The target is a VpsR-related response regulator from Burkholderia ubonensis.

Target sequence: MHDSCSVSSILAPGSAPRLTIAHSDEASTAQLPAVRPLVYLSPCPDAALVTHLLERRWDVLRARSAHEAQRLVKPEIAHAGIVDLDGFTSRDIATLEPILRHQQIGWIALADSTRLAEPDIRKLIRQCCFDYVKDAPTLTTIGYLVGHAYGMMTLCDLD

Starting minibinder: DLLERLDAVSPSRLRRLFERLAKPDDSAAELVAAGLTDDESIRAQFEQDLRHYLDRAKELDDLPDSDPPWRRVYRRILD

This is the structural model for those sequences.
Amino acid sequence: MHDSCSVSSILAPGSAPRLTIAHSDEASTAQLPAVRPLVYLSPCPDAALVTHLLERRWDVLRARSAHEAQRLVKPEIAHAGIVDLDGFTSRDIATLEPILRHQQIGWIALADSTRLAEPDIRKLIRQCCFDYVKDAPTLTTIGYLVGHAYGMMTLCDLD
Amino acid sequence: DLLERLDAVSPSRLRRLFERLAKPDDSAAELVAAGLTDDESIRAQFEQDLRHYLDRAKELDDLPDSDPPWRRVYRRILD
């Protein structure tokens, strides 16, 4: 239990987006240090993962394609991302590289072992992603990795 | 190489890096919030994390001189 969690009520209870999804972008009144934007790039978002990320105080910005992600990956918006490589066809994978190559976002790739055997996928992850998880990872594992990548990416910027 | 650089970082610098990583509800924040993390535990956590990324690079057949995002960050913060 974090000693200051009781003071930071902005993140835990007040960020229930299913109640006010249309209001998730009220950035002027929402404190940015207390709510961290995360781009979740998947053609078929996993609701359990979204719920888990919301419970960990992420502002989950969903994108179902590279086109939808284009406006979300601007440097001033997010330093964290999850890309579901299993959900995209091989043709769609080619559209992802420009989105993932943004230097300010720590991308966590979700890719099973079959996908990781593809040379184009390994190259994309090596060049563009901070980390990856394979084969039915736990939600806790995904949360830890994206949190660590976010921290590392933001730490590098402050230097 | 990066493990050698990590070994050379002073305990006070590692503590400052660790404290900057402390965010609500991420893994580092739990260790800082506990208030019991000594210098040895902080170094062990950085080593465990770096070994994780090194293992992932081996799985992807990544070369040691490549420049993936995690390696770029570690080179900067450990330099």

The structures and binding outcomes that follow are all computed predictions, with no measurements behind them.

We begin with R56E+E59Y+Y74F, which is predicted to bind far more weakly than the starting design, our incumbent. Originally, binder R56 and E59 form salt bridges with target D131 and K134, while binder Y74 rests on target M152. The variant cannot be placed reliably, but removing complementary charges and putting an acid near target D131 are plausible causes.

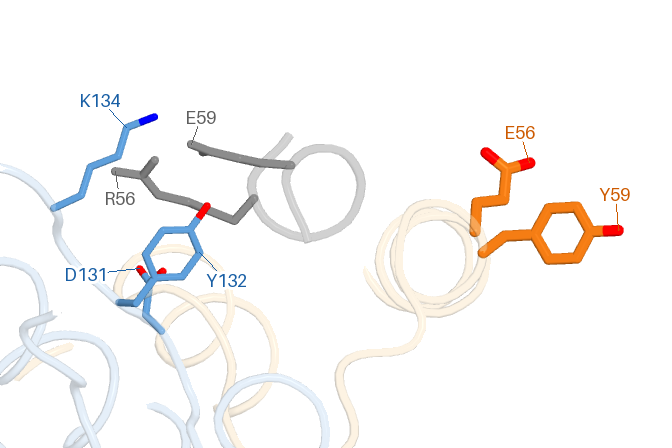
R56E+E59Y laid onto the earlier pose near target D131, Y132 and K134, with old side chains gray, new ones orange and target residues blue. The close-ups each come from a single predicted structure, whose polar contacts are dashed; the description keeps to bonds found in a majority of the models.

R20V+S27L+W70M is predicted to weaken binding greatly. Binder positions 20 and 70 still meet target L155 and F130, and position 27 still only grazes target R56. The binder shifts, however, and its Y53 loses a hydrogen bond to target H148. No single change can be blamed.

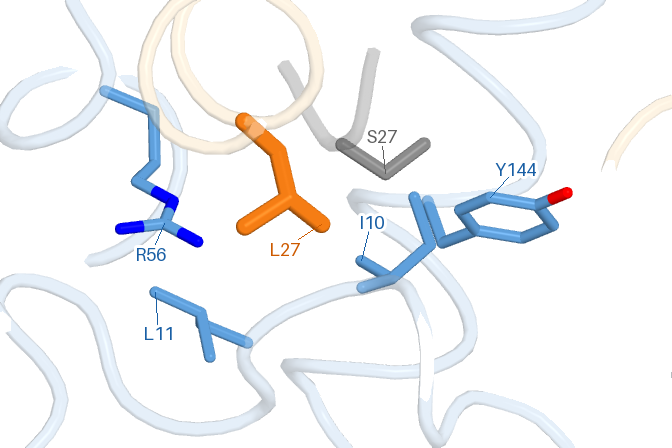
S27L near target R56 and Y144, with the old binder laid onto the new pose.

With K23E+L60M, predicted binding is essentially unchanged, so the incumbent stays. Binder position 23 has no lasting target contact either way. Methionine at 60 lies against target R122, I125, R126 and Y132 as leucine did, suggesting that this patch accepts either hydrophobic side chain.

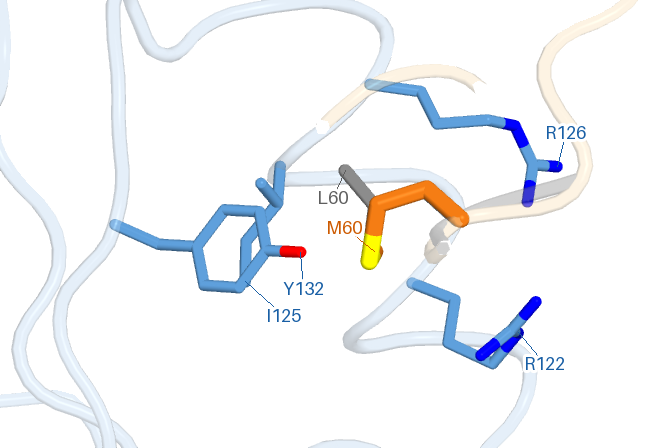
L60M among target R122, I125, R126 and Y132, with the old binder overlaid on the new pose.

L17N+R20L+L60Q is predicted to bind much more weakly, and yields no trustworthy pose. In the incumbent, binder L17 and R20 lie by target L155. Polar glutamine at binder position 60 may be a poor substitute for leucine against target I125 and Y132, though the other changes could matter too.

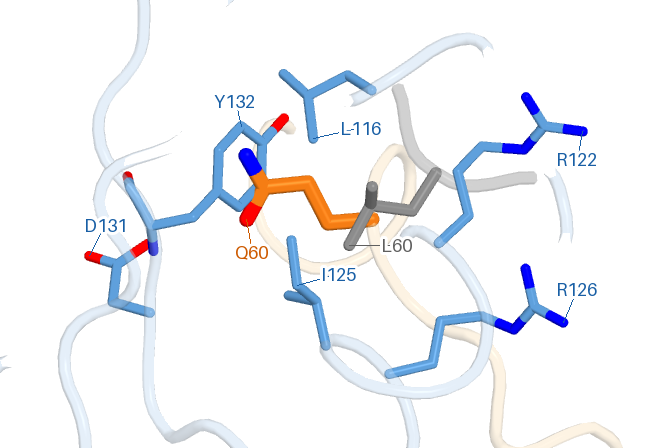
L60Q laid onto the earlier pose beside target I125, R126 and Y132.

For D26E+W70R+R76L, the prediction is much weaker binding. New salt bridges join binder E26 to target R36 and R56, and binder R70 to target D131. Yet the pose shifts, and binder Y53 stops packing against target F130 and D131. The added charge pairs apparently cannot make up for the disturbed fit.

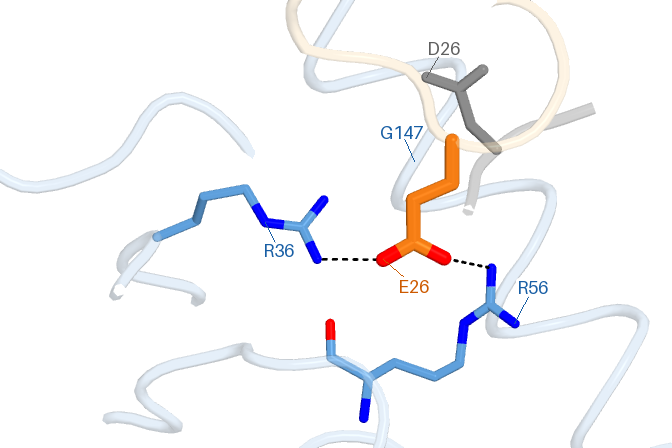
D26E with target R36, R56 and G147.

D26P+Y53Q is predicted to bind more tightly and becomes the incumbent. Where aspartate only brushed target R56, binder P26 nestles against target Y144 and G147. Binder Q53 trades tyrosine's contacts for a hydrogen bond to the backbone of target F130. In the shifted pose, binder D25 hydrogen-bonds to target H148. Proline's compact ring may suit the surface left open by a glycine, but neither change is tested alone.

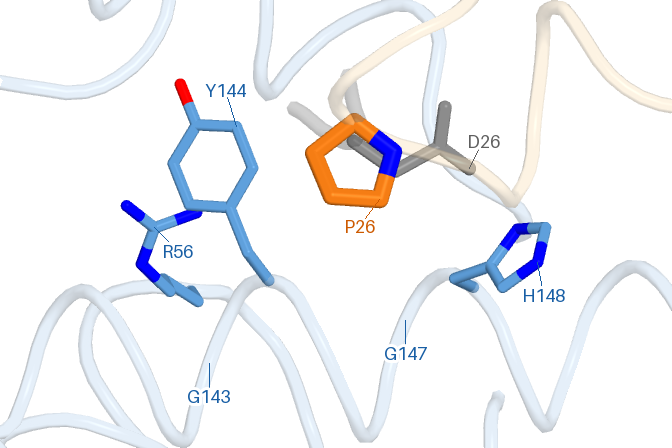
D26P near target Y144, G147 and H148, with the old binder overlaid on the new pose.

R56K+D67L is predicted to weaken binding sharply. In the incumbent, binder R56 hydrogen-bonds to target Y132, while binder D67 sits in a loop without a steady target partner. The variant has no dependable pose, so contacts cannot explain the loss.

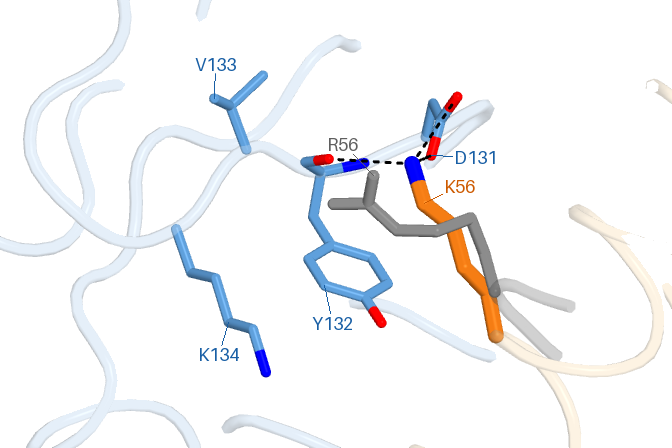
R56K beside target D131, Y132 and K134.

D25L+L60I+Y74F is predicted to bind far more weakly. Binder I60 and F74 keep their predecessors' contacts, but leucine at 25 cannot make aspartate's hydrogen bond to target H148. Binder L21 also leaves target G151 and M152, suggesting a looser fit along that helix.

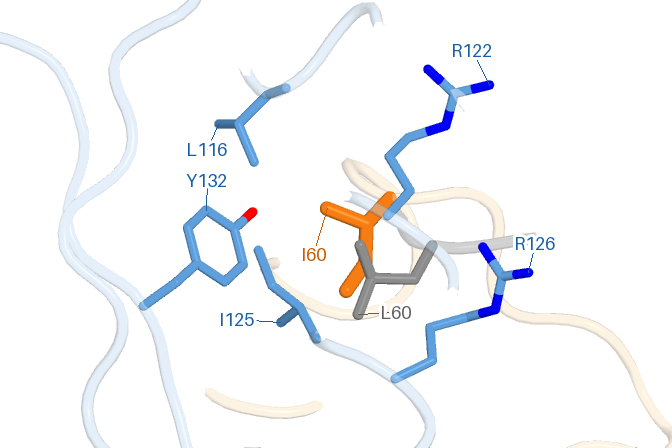
L60I among target R122, I125, R126 and Y132.

P69V+V73A is predicted to weaken binding. In the binder's last helix, position 69 exchanges target C129 for M153, and alanine at 73 no longer reaches target M152. Reduced hydrophobic packing may contribute.

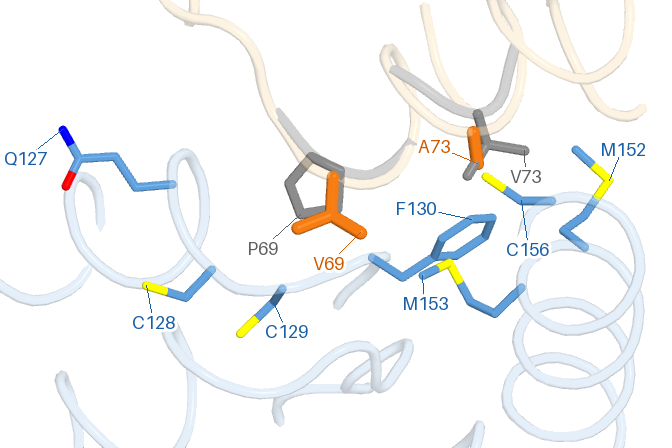
P69V+V73A near target C128, C129, M152, M153 and C156.

Next, A33Q+R56L+E59P is predicted to bind far more weakly. Its placement is uncertain, but it removes the side chains that hydrogen-bond to target Y132 and pair with target K134. Proline could also distort the binder's fourth helix, which carries positions 56 and 59.

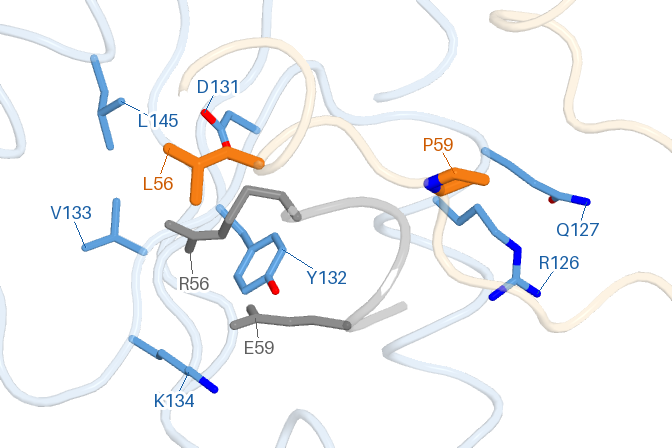
R56L+E59P laid onto the earlier pose near target D131, Y132 and K134.

P24V+R56K+P68M is predicted to strengthen binding and takes over as incumbent. Binder K56 forms a salt bridge with target D131 while keeping the hydrogen bond to target Y132's backbone. Binder M68 leans on target R126, which proline hardly reached, and binder V24 stays against target Y150. The gain cannot be assigned to one change, but lysine appears acceptable at 56, which casts suspicion on D67L in the earlier pairing.

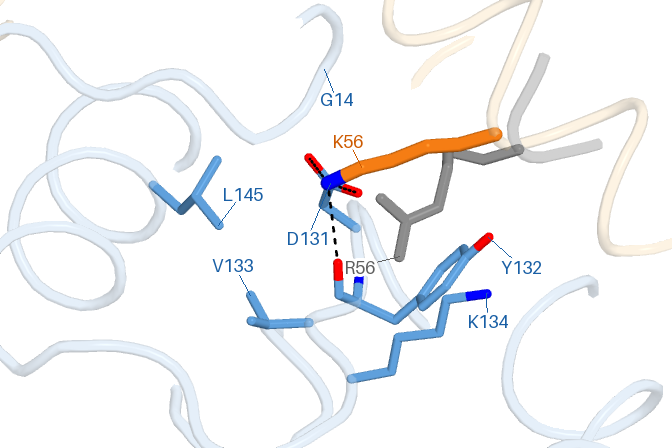
R56K with target D131, Y132 and K134.

V24S+S27G leaves predicted binding about level and is not kept. Binder S24 still touches target Y150, and binder position 27 still only skims target Y144. Binder E30 loses its hold on that same Y144, at no evident net cost.

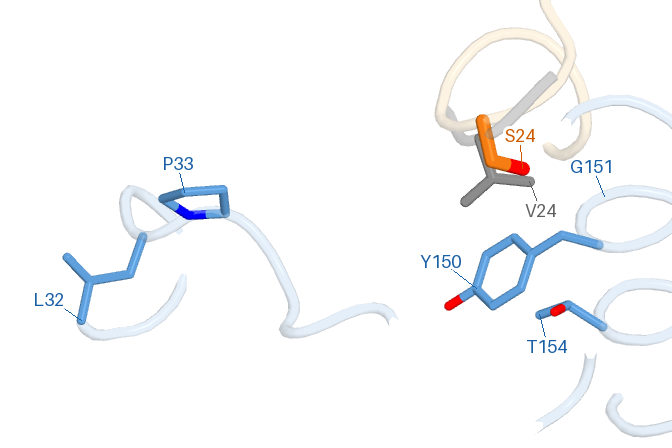
V24S near target Y150, G151 and T154.

L21M+Q48E+K56V is predicted to bind more weakly. Methionine preserves the contacts of binder L21, but valine at 56 forfeits the salt bridge to target D131 and the hydrogen bond to target Y132. Binder D25 also leaves target H148 as the pose shifts. These polar losses may explain the decline.

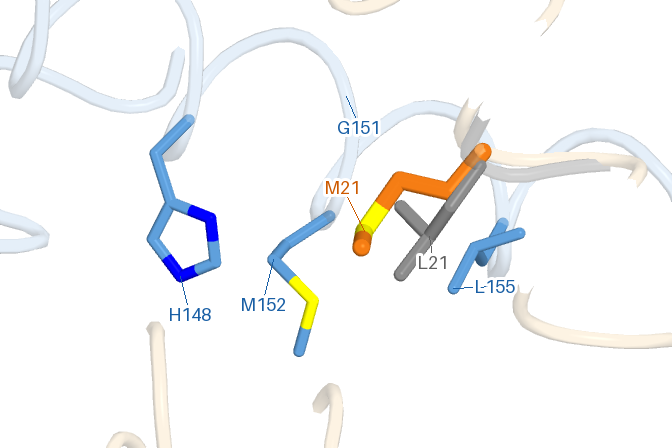
L21M beside target G151, M152 and L155.

V24S+S66G+I77V makes little predicted difference, and the incumbent stands. Binder S24 gains hydrogen bonds to the backbone of target G147 and G151, and binder V77 adds contacts with target M152 and C156. Extra contacts need not bring a net benefit.

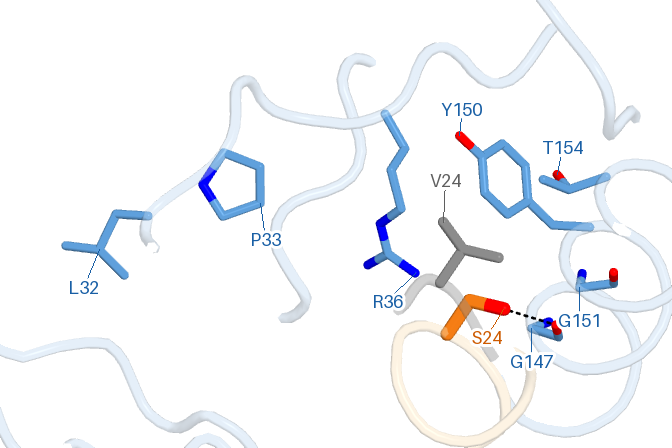
V24S with target G147, Y150 and G151.

E30Y+D62E is predicted to weaken binding severely, leaving no credible pose. In the incumbent, binder E30 hydrogen-bonds to target Y144 and binder D62 touches target R126. A bulky tyrosine might crowd the first site, though the cause is unresolved.

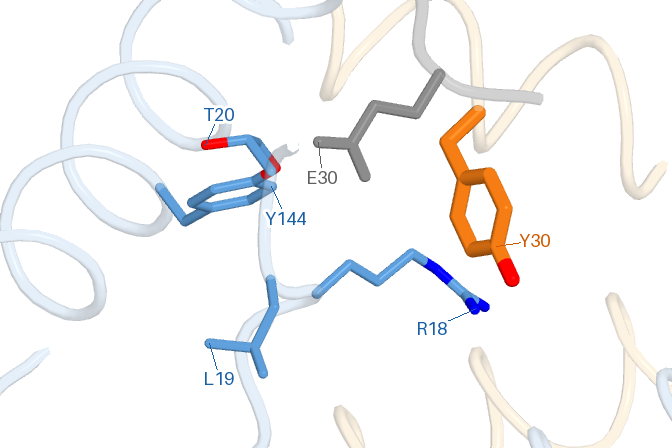
E30Y laid onto the earlier pose near target R18 and Y144.

D67L+M68R+P69V is predicted to bind much more weakly. Binder position 68 loses target R126, perhaps through repulsion between arginines. Position 69 moves from target Q127, C128 and C129 to M152, M153 and C156 as the binder shifts.

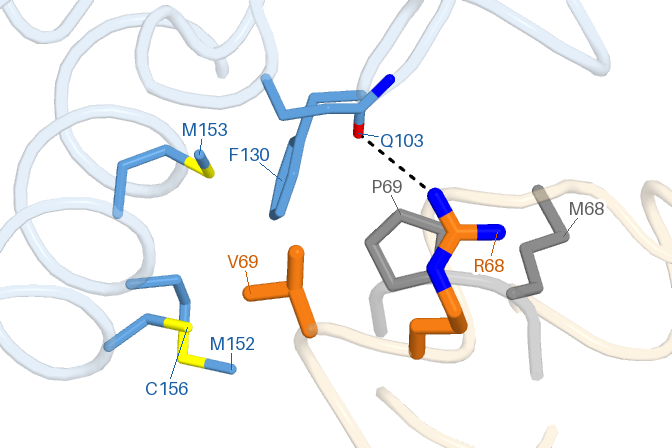
M68R+P69V near target M152, M153 and C156, with the old binder overlaid on the new pose.

With V24S+E30D+I77V, predicted binding holds steady, and none of these changes is carried forward. Binder S24 and V77 repeat their added contacts, and the shorter acid at 30 still hydrogen-bonds to target Y144.

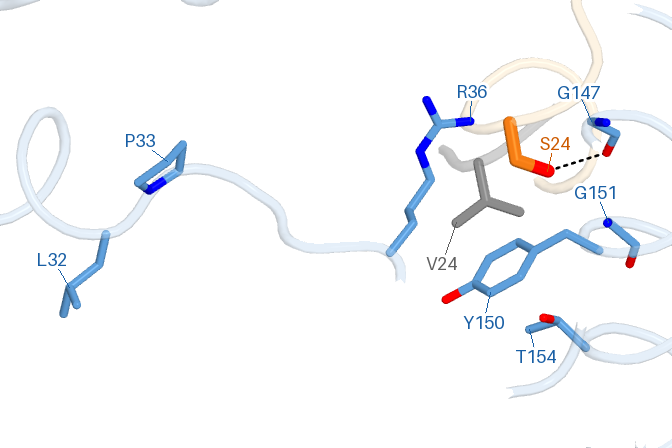
V24S beside target G147, Y150 and G151.

M68R+V73A is predicted to weaken binding greatly. Binder R68 hydrogen-bonds to the backbone of target I125 and R126, but binder position 73 loses target F130, and binder P26 and E30 lose contacts with target Y144. Poorer packing may outweigh the new bonds.

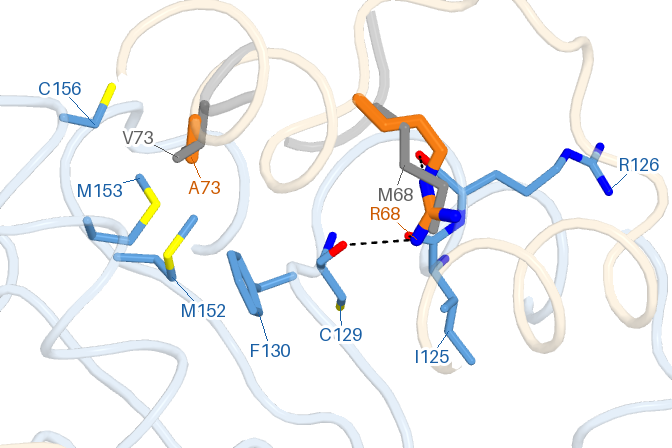
M68R+V73A with target I125, R126, F130 and M152.

D67L+M68R+V73A is predicted to bind far more weakly. Binder R68 puts its positive charge near target R126, while binder A73 loses target F130 and C156. Both could hurt, and the share due to D67L is unclear.

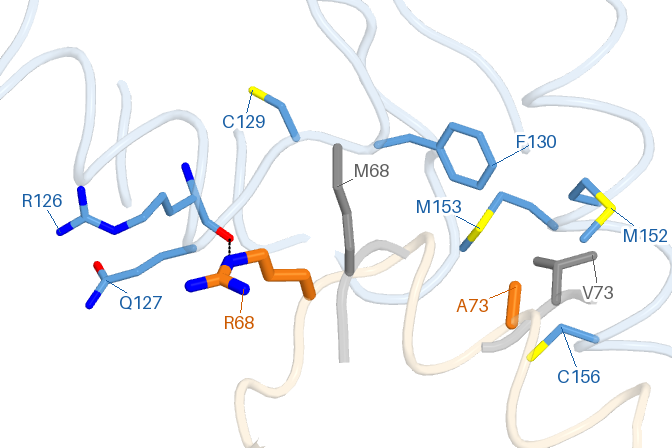
M68R+V73A near target R126, F130, M152 and C156.

The best design overall carries P24V+D26P+Y53Q+R56K+P68M and is predicted to bind more tightly than the start.

Final sequence: DLLERLDAVSPSRLRRLFERLAKVDPSAAELVAAGLTDDESIRAQFEQDLRHQLDKAKELDDLPDSDMPWRRVYRRILD

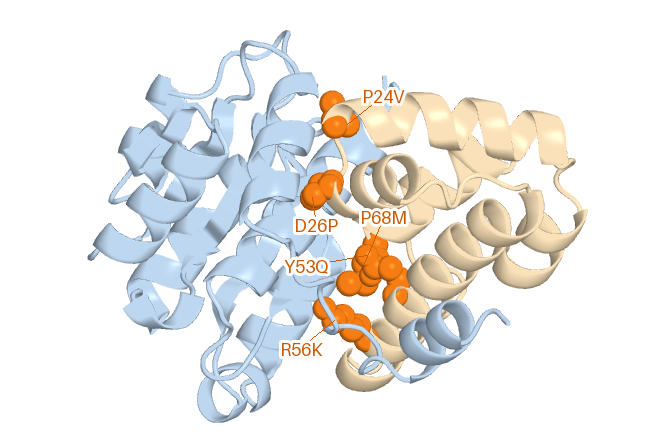
The final complex, with the target pale blue, the binder pale orange and side chains that differ from the start as orange spheres.

So what does this target want? Along the target helix from Y144 to L155, the predictions favor hydrophobic binder L21, compact P26, and D25 hydrogen-bonded to target H148. Binder position 24 tolerates valine or serine, and position 30 either acid. Along target F130 to K134, the predictions favor glutamine at binder position 53, a positive side chain at 56 and glutamate at 59. Near target R126, they favor leucine or methionine at binder position 60 and methionine at 68, while binder P69, W70 and V73 cover the surface around target C128, F130 and M152.

Because the changes come in groups, the warnings are inferences. The predictions argue against glutamate, leucine or valine at binder position 56, glutamine at 60, leucine at 67, arginine at 68, valine at 69 and alanine at 73.